Mutational analysis of a minibinder against a DUF177 protein

The target was a DUF177 domain-containing protein from Candidatus Amoebophilus.

Target sequence: MIKLHEMVIQVPRTDTGSSQEVYQLDDTFFKLFEGNLLETGKLNVNIKLDKTPRHIQLLFSIQGEIELSCDRTLEPFNYPINIERVVHFKIGDEDKELDMDLYMIERQASSIQVAQHIYDFVNLSIPMKRLHPRFADEEEDID

Starting binder sequence: QELSEGQEEYLETFRRILERKAKSLSPESLERLFSEFLENNPEYYEVLREIYDEVIREKERRSQ

Here is the predicted structure of the unmutated complex.
């Protein structure tokens, strides 16, 4: 069982460098978040960290499927997830969020927590309109 | 428009993410985040906007 505090990526101690983390996530991951409404899914997450003297970049690559319920028939179906997102960190004097996908991180930080970012990116990608794929041609035929 | 249970779950998720981000982000940054939700759900603009406006009003009230 994966634990949220263990989901970190290491920040190189040098002025430049790279790190990588790979996760295989299932519904046990989503259940760790209070108020989570996603039931099942399987996701492969690759996170690449690239550091320069003043900046850290995280590239999130998330692929897999989540199970949704069809709005029309209530039957379950798998919704494909294929996300690439970039988060930027300016190296400075405190930890804080500056803007969407932009943070400041303390110079002495040794790692970055990634679990909340993954959770948010997946939830942002899910459509409000949830139709089983067999209805896709009906949606395209409606002007 | 009557919403399905799944759609109501989406709105709850949207509200929770937006409320968390409102603690640190400016209204301008929150609008960009709202635009990302809208890109996936353009036909639901009115319901998403209502929630967004509620979160913005609450954020502005706390800054008084």
């Amino acid at each position: 069982m994966i634990k949220l505090h263990e989901m970190v990526i290491q920040v190189p101690r040098t002025d430049t460098g790279s790190s990588q983390e790979v996760y295989q996530l299932d519904d046990t991951f989503f259940k760790l978040f209070e108020g989570n409404l996603l039931e099942t899914g399987k996701l492969n997450v690759n996170i690449k960290l690239d550091k320069t003297p003043r900046h850290i970049q995280l590239l999130f690559s998330i692929q897999g499927e989540i199970e949704l319920s069809c709005d029309r028939t209530l039957e379950p179906f798998n919704y494909p997830i294929n996300i690439e997102r970039v988060v930027h960190f300016k190296i400075g004097d405190e930890d804080k969020e500056l803007d969407m996908d932009l943070y400041m991180i303390e110079r002495q930080a040794s790692s970055i927590q990634v679990a909340q970012h993954i959770y948010d990116f997946v939830n942002l990608s899910i459509p409000m309109k949830r139709l089983h794929p067999r209805f896709a041609d009906e949606e395209e035929d409606i002007d | 428009q009557e919403l399905s249970e799944g759609q109501e779950e989406y709105l709850e998720t949207f509200r929770r993410i937006l409320e968390r981000k409102a603690k640190s982000l400016s209204p301008e940054s929150l609008e960009r985040l709202f635009s990302e939700f809208l890109e996936n759900n353009p036909e639901y603009y009115e319901v998403l906007r209502e929630i967004y406006d509620e979160v913005i009003r609450e954020k502005e009230r706390r800054s008084q």

All structures and effects on binding are a prediction model's estimates, presumably reasonable but never measured.

Candidate 1 carried p.Tyr10Asn, and predicted binding improved over the starting design. In the binder's first helix, Tyr10 had rested against target Ile126 and Met128. The smaller asparagine still touched Met128 and formed hydrogen bonds with target Arg130 and the backbone of Ile126 and Pro127. Arg130 also gained a salt bridge to binder Glu9 and a hydrogen bond to the backbone of binder Gly6. An amide can both donate and accept hydrogen bonds, which probably suited this target loop. The candidate became the parent sequence, the design on which further mutations were made and against which they were judged.

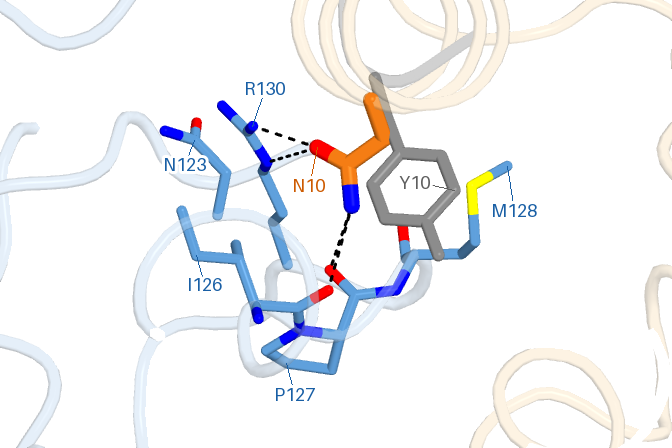
Mutation p.Tyr10Asn near target Ile126, Pro127, Met128 and Arg130, with the old side chain gray, the new one orange and target residues blue. Dashes in these pictures mark polar contacts in a single prediction; the text follows the consensus of the predictions, so the two can differ.

In candidate 2, with p.Glu9Gln and p.Leu33Ala, the binder's predicted hold on the target was weaker. Neutral Gln9 still touched target Leu37 but lost the salt bridge to Arg130. In the second helix, Ala33 still reached target Met100, while binder Phe37 lost contact with target Leu124. Either lost charge or reduced packing could have been responsible, and neither mutation was kept.

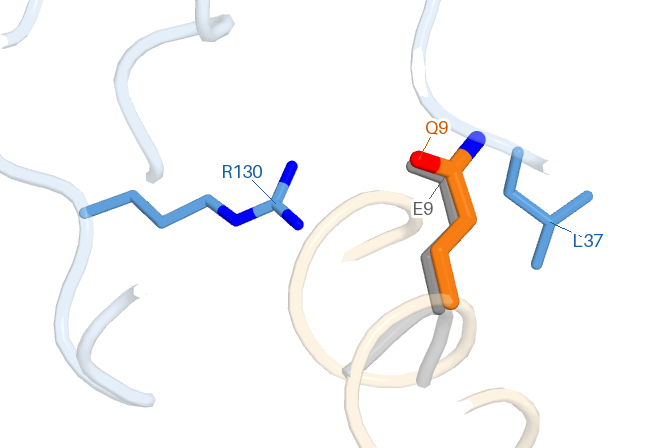
Mutation p.Glu9Gln beside target Leu37 and Arg130.

Candidate 3 introduced p.Leu25Arg, and the prediction was greatly reduced binding. Leu25, in the loop between the binder's helices, had lain against target Glu97 and Asp99. Arginine kept both contacts, reached target Met100 and formed a salt bridge with Glu97. These apparently favorable contacts did not explain the result, and leucine was retained.

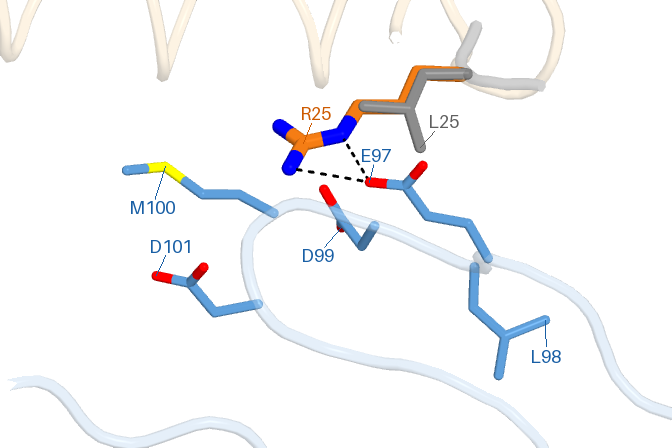
Mutation p.Leu25Arg beside target Glu97, Asp99 and Met100.

Candidate 4, p.Glu9Trp, was classed as reducing predicted affinity. The indole spread over target Leu37, Leu38 and Ile126, but the salt bridge to Arg130 disappeared, and binder Ser4 and Gln7 lost their packing against target Asp71. The added hydrophobic contact apparently did not repay these losses, and the parent sequence stood.

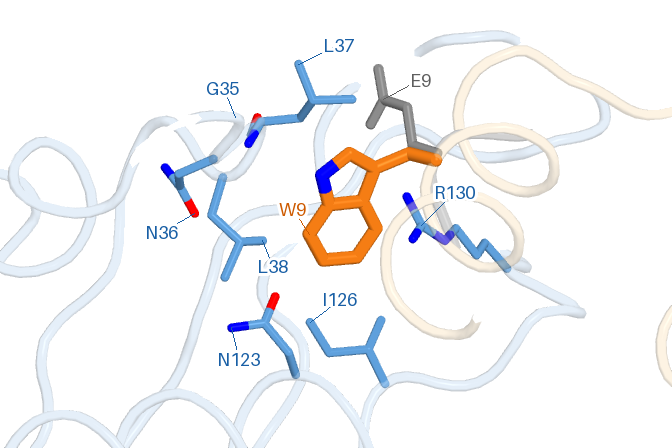
Mutation p.Glu9Trp among target Leu37, Leu38, Ile126 and Arg130.

For candidate 5, the modeled complex suggested that p.Arg32Tyr loosened binding. Arg32, in the binder's second helix, had formed a salt bridge with target Asp99, whereas tyrosine lay against target Met100. The charge pair was probably worth more than the aromatic contact, and the mutation was discarded.

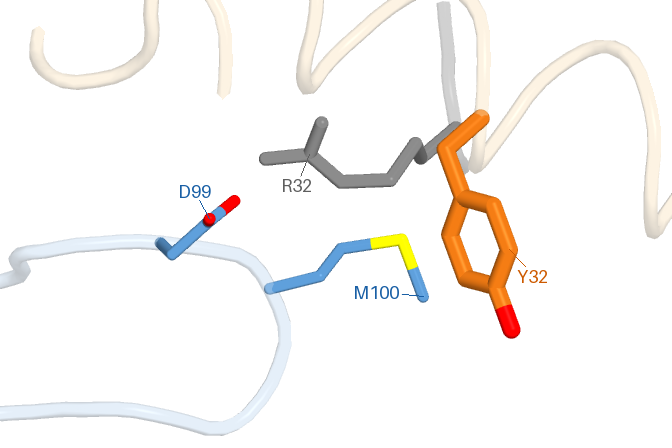
Mutation p.Arg32Tyr beside target Asp99 and Met100.

Candidate 6 combined p.Thr13His and p.Ser24Asn, and predicted binding deteriorated relative to the parent sequence. In the first helix, His13 kept threonine's contact with target Asn123, added a hydrogen bond to it and touched target Leu37. At the end of that helix, Asn24 only grazed target Glu97, to which serine had donated a hydrogen bond. That loss may have outweighed the gains, although the mutations were not separated. Both were dropped.

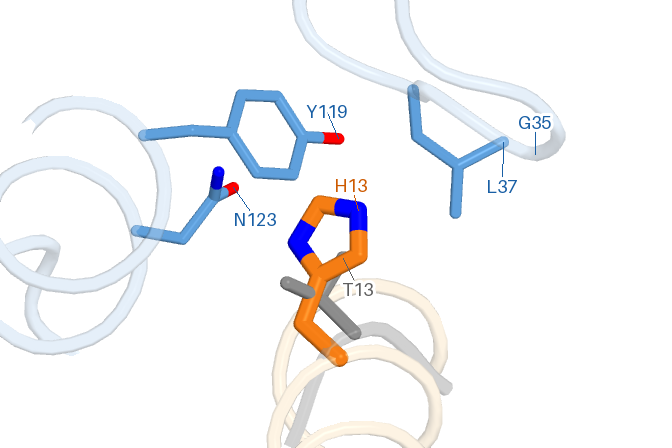
Mutation p.Thr13His near target Leu37, Tyr119 and Asn123.

In candidate 7, with p.Glu9Ser and p.Leu11Tyr, the modeled hold on the target was much weaker. Ser9 lost the salt bridge to target Arg130. Tyr11, also in the first helix, touched target Met128 as leucine had, but binder Gln7 lost both its hydrogen bond and its packing with target Asp71. The larger ring may have disturbed the start of the helix. The parent sequence was retained.

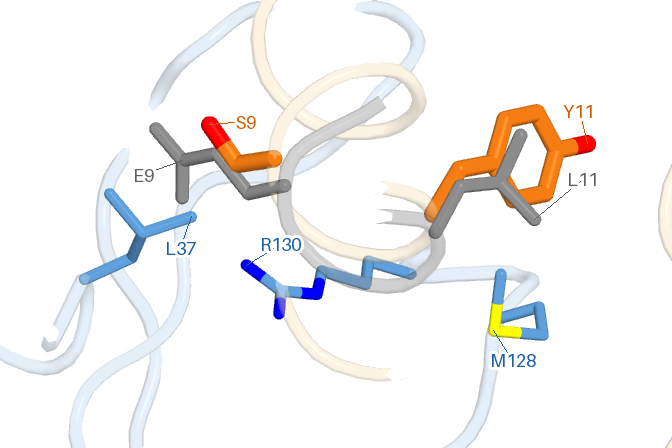
Mutations p.Glu9Ser and p.Leu11Tyr with target Leu37, Met128 and Arg130.

Candidate 8 paired p.Leu11Phe with p.Arg32His, and the prediction was a large reduction in binding. Phe11 still met target Met128, but binder Gln7 again lost its hydrogen bond to target Asp71, and binder Asn10 lost its bond to the target backbone at Ile126. Histidine, usually uncharged, made only a hydrogen bond to target Asp99 in place of the salt bridge. Either mutation could have contributed, and neither was carried forward.

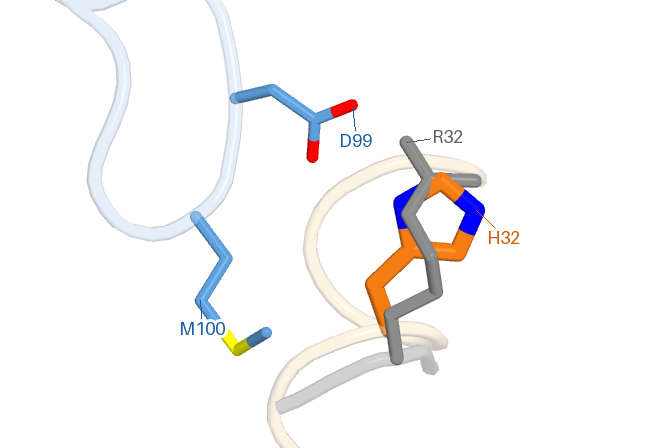
Mutation p.Arg32His beside target Asp99 and Met100.

Candidate 9, with p.Gln7Asn and p.Arg20Asn, was classed as strongly reducing predicted affinity. Gln7 had formed hydrogen bonds with target Asp71 and the Met128 backbone, and asparagine, one methylene shorter, scarcely reached either. Farther along the first helix, Arg20 had touched target Gln116 and formed a salt bridge with Asp120, whereas Asn20 found no lasting partner. Binder Ser4 and Gly6 also lost their hydrogen bonds to the target. Both mutated positions seemed to need reach, and the candidate was rejected.

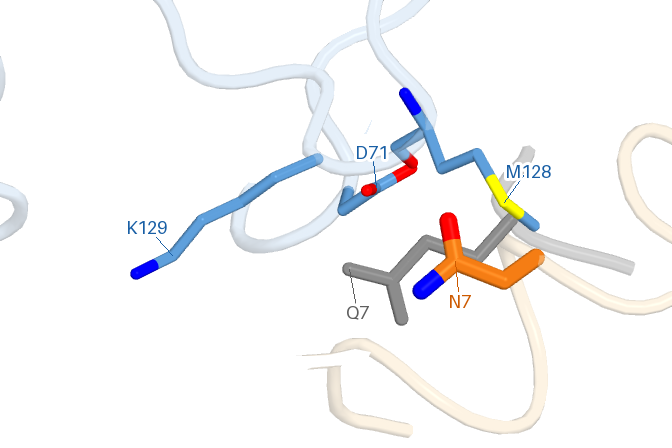
Mutation p.Gln7Asn near target Asp71, Met128 and Lys129.

For candidate 10, the modeled complex suggested that p.Ser4Thr left binding essentially unchanged. In the binder's N-terminal loop, threonine preserved serine's hydrogen bond and packing with target Asp71, although binder Gln7 lost its packing there. Either hydroxyl apparently served, and the parent sequence kept serine.

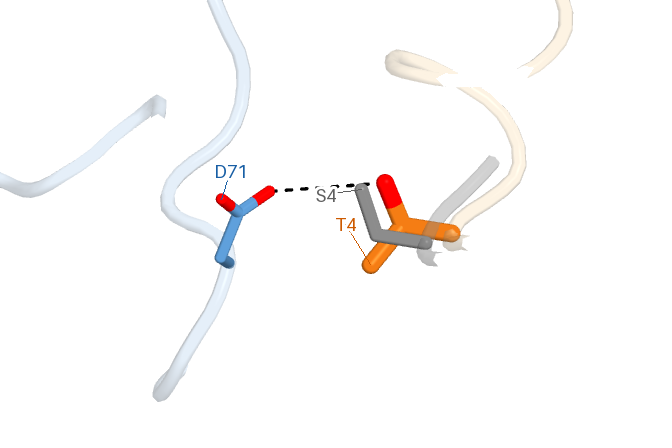
Mutation p.Ser4Thr beside target Asp71.

Candidate 11 carried p.Leu33Met, and predicted binding held about steady. The flexible methionine preserved leucine's contact with target Met100 and also reached Leu124. One sizable nonpolar side chain seemed as suitable as the other, and the mutation was not adopted.

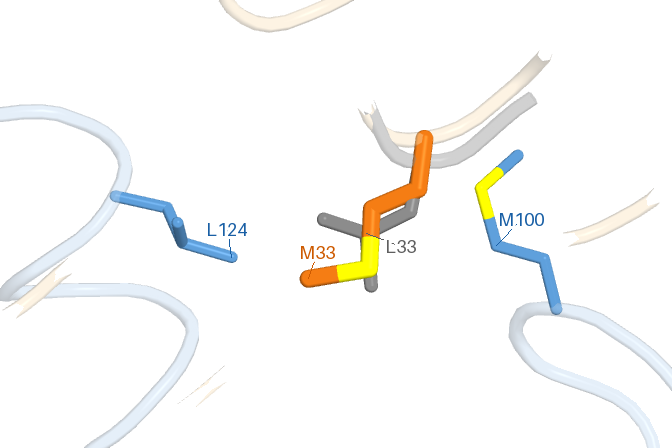
Mutation p.Leu33Met with target Met100 and Leu124.

In candidate 12, with p.Asn10Lys and p.Ser29His, the binder's predicted hold was weaker. Lys10 bonded to the target backbone at Asn123 and Ile126 but lost asparagine's bonds to Pro127 and Arg130. The salt bridge between binder Glu9 and target Arg130 also vanished, perhaps because lysine brought a competing positive charge. In the second helix, His29 exchanged serine's hydrogen bond to target Asp99 for one to the Leu98 backbone. The effects could not be separated, and both mutations were discarded.

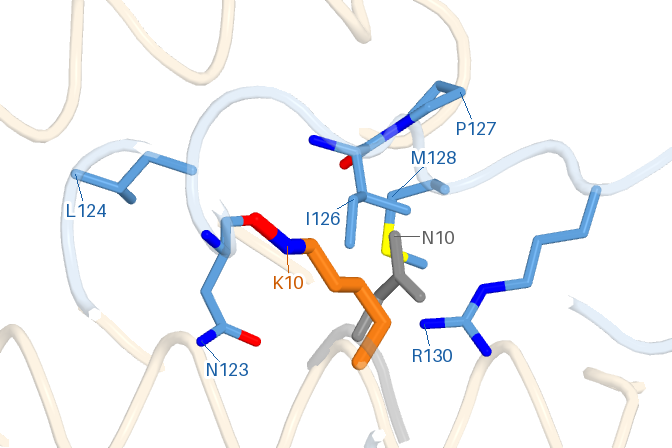
Mutation p.Asn10Lys near target Asn123, Ile126, Met128 and Arg130.

Candidate 13 introduced p.Arg20Thr, and the prediction was sharply reduced binding. The short, neutral threonine made no persistent contact, giving up both the packing against target Gln116 and the salt bridge to Asp120. Because this mutation came alone, it pointed to the importance of binder Arg20 as candidate 9 could not. Arginine was retained.

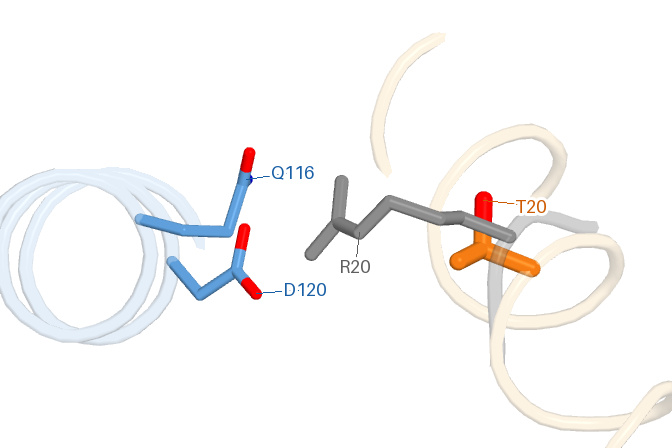
Mutation p.Arg20Thr with target Gln116 and Asp120.

Candidate 14, with p.Thr13His and p.Glu36Phe, was classed as greatly lowering computed affinity. His13 again formed a hydrogen bond with target Asn123. In the second helix, Phe36 kept contact with target Met100, reached Arg85 and removed a negative charge near target Asp101. These changes did not explain the decline, although binder Gln7's separation from target Asp71 may have contributed. The parent sequence stood.

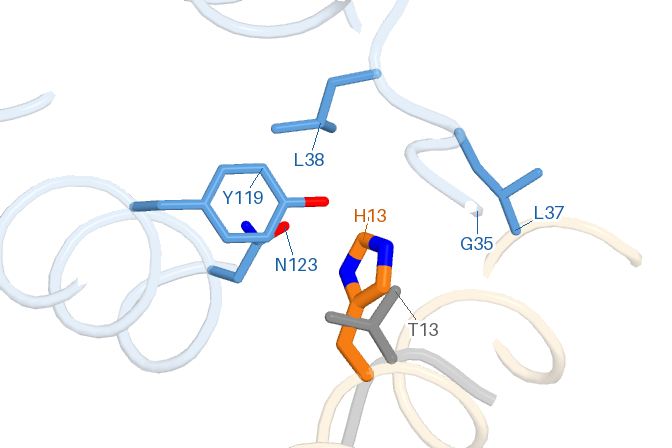
Mutation p.Thr13His near target Leu37, Leu38, Tyr119 and Asn123.

For candidate 15, the modeled complex suggested that p.Thr13Phe with p.Arg32Lys tightened binding. Where threonine had touched only target Asn123, Phe13 lay across Tyr119, Asp120, Asn123 and Leu124 on the target's helical surface. Lys32 preserved the salt bridge to target Asp99 and also rested against that residue. Binder Ile17 lost contact with target Leu124. The ring's broad contact was the likelier source of the gain, but neither mutation was tested alone. Both entered the parent sequence.

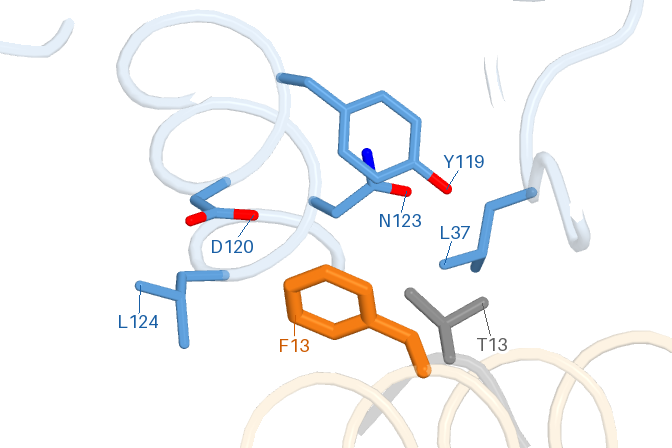
Mutation p.Thr13Phe with target Tyr119, Asp120, Asn123 and Leu124.

Candidate 16 carried p.Arg20Ile, and predicted binding deteriorated relative to the new parent sequence. Isoleucine lost arginine's contacts with target Gln116 and Asp120 and formed no lasting replacements. Hydrophobic bulk apparently could not substitute for length and positive charge, and the mutation was rejected.

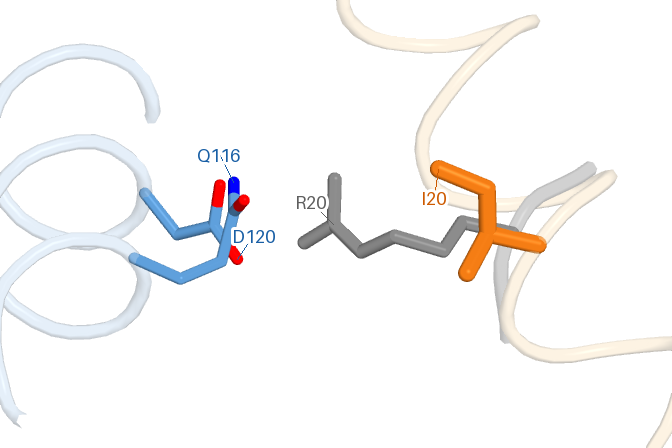
Mutation p.Arg20Ile with target Gln116 and Asp120.

The best design was candidate 15, which carried p.Tyr10Asn, p.Thr13Phe and p.Arg32Lys. It was predicted to bind far better than the starting design, and its interface was modeled with confidence.

Final binder sequence: QELSEGQEENLEFFRRILERKAKSLSPESLEKLFSEFLENNPEYYEVLREIYDEVIREKERRSQ

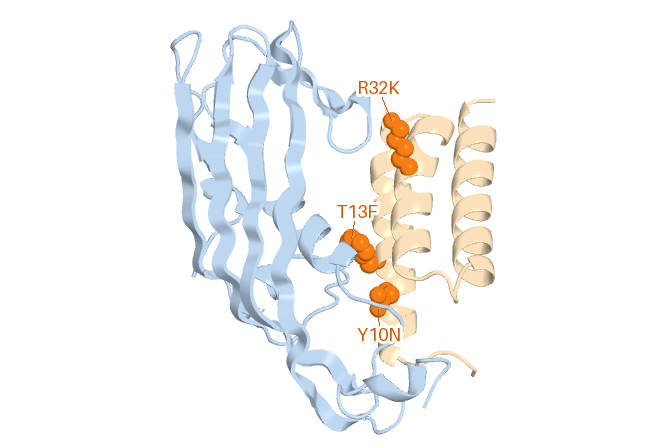
The final complex, with the target pale blue, the binder pale orange and the side chains that differ from the start shown as orange spheres.

Overall, the predictions favored a binder that met the target's loops with well-placed hydrogen bonds. These came from a hydroxyl at binder position 4 facing target Asp71, the long amide of Gln7 reaching target Asp71 and Met128, and the short amide of Asn10 engaging target Ile126 and Arg130. Against the target's helical surface, they favored a nonpolar ring at position 13, seen only together with Lys32, and a long, positive side chain at position 20 for target Asp120. Near the acidic strand, they favored a positive charge at position 32 for target Asp99, with serines retained at 24 and 29, leucine at 25, and leucine or methionine at 33 against target Met100.

The predictions argued against short, neutral replacements for binder Arg20, arginine at 25, tyrosine at 32 and tryptophan at 9. Glutamate remained preferred at position 9, although its salt bridge was absent from the final model. Aromatic residues at 11, histidine at 13, lysine at 10 and a shortened amide at 7 also appeared unfavorable, on the weaker evidence of paired mutations.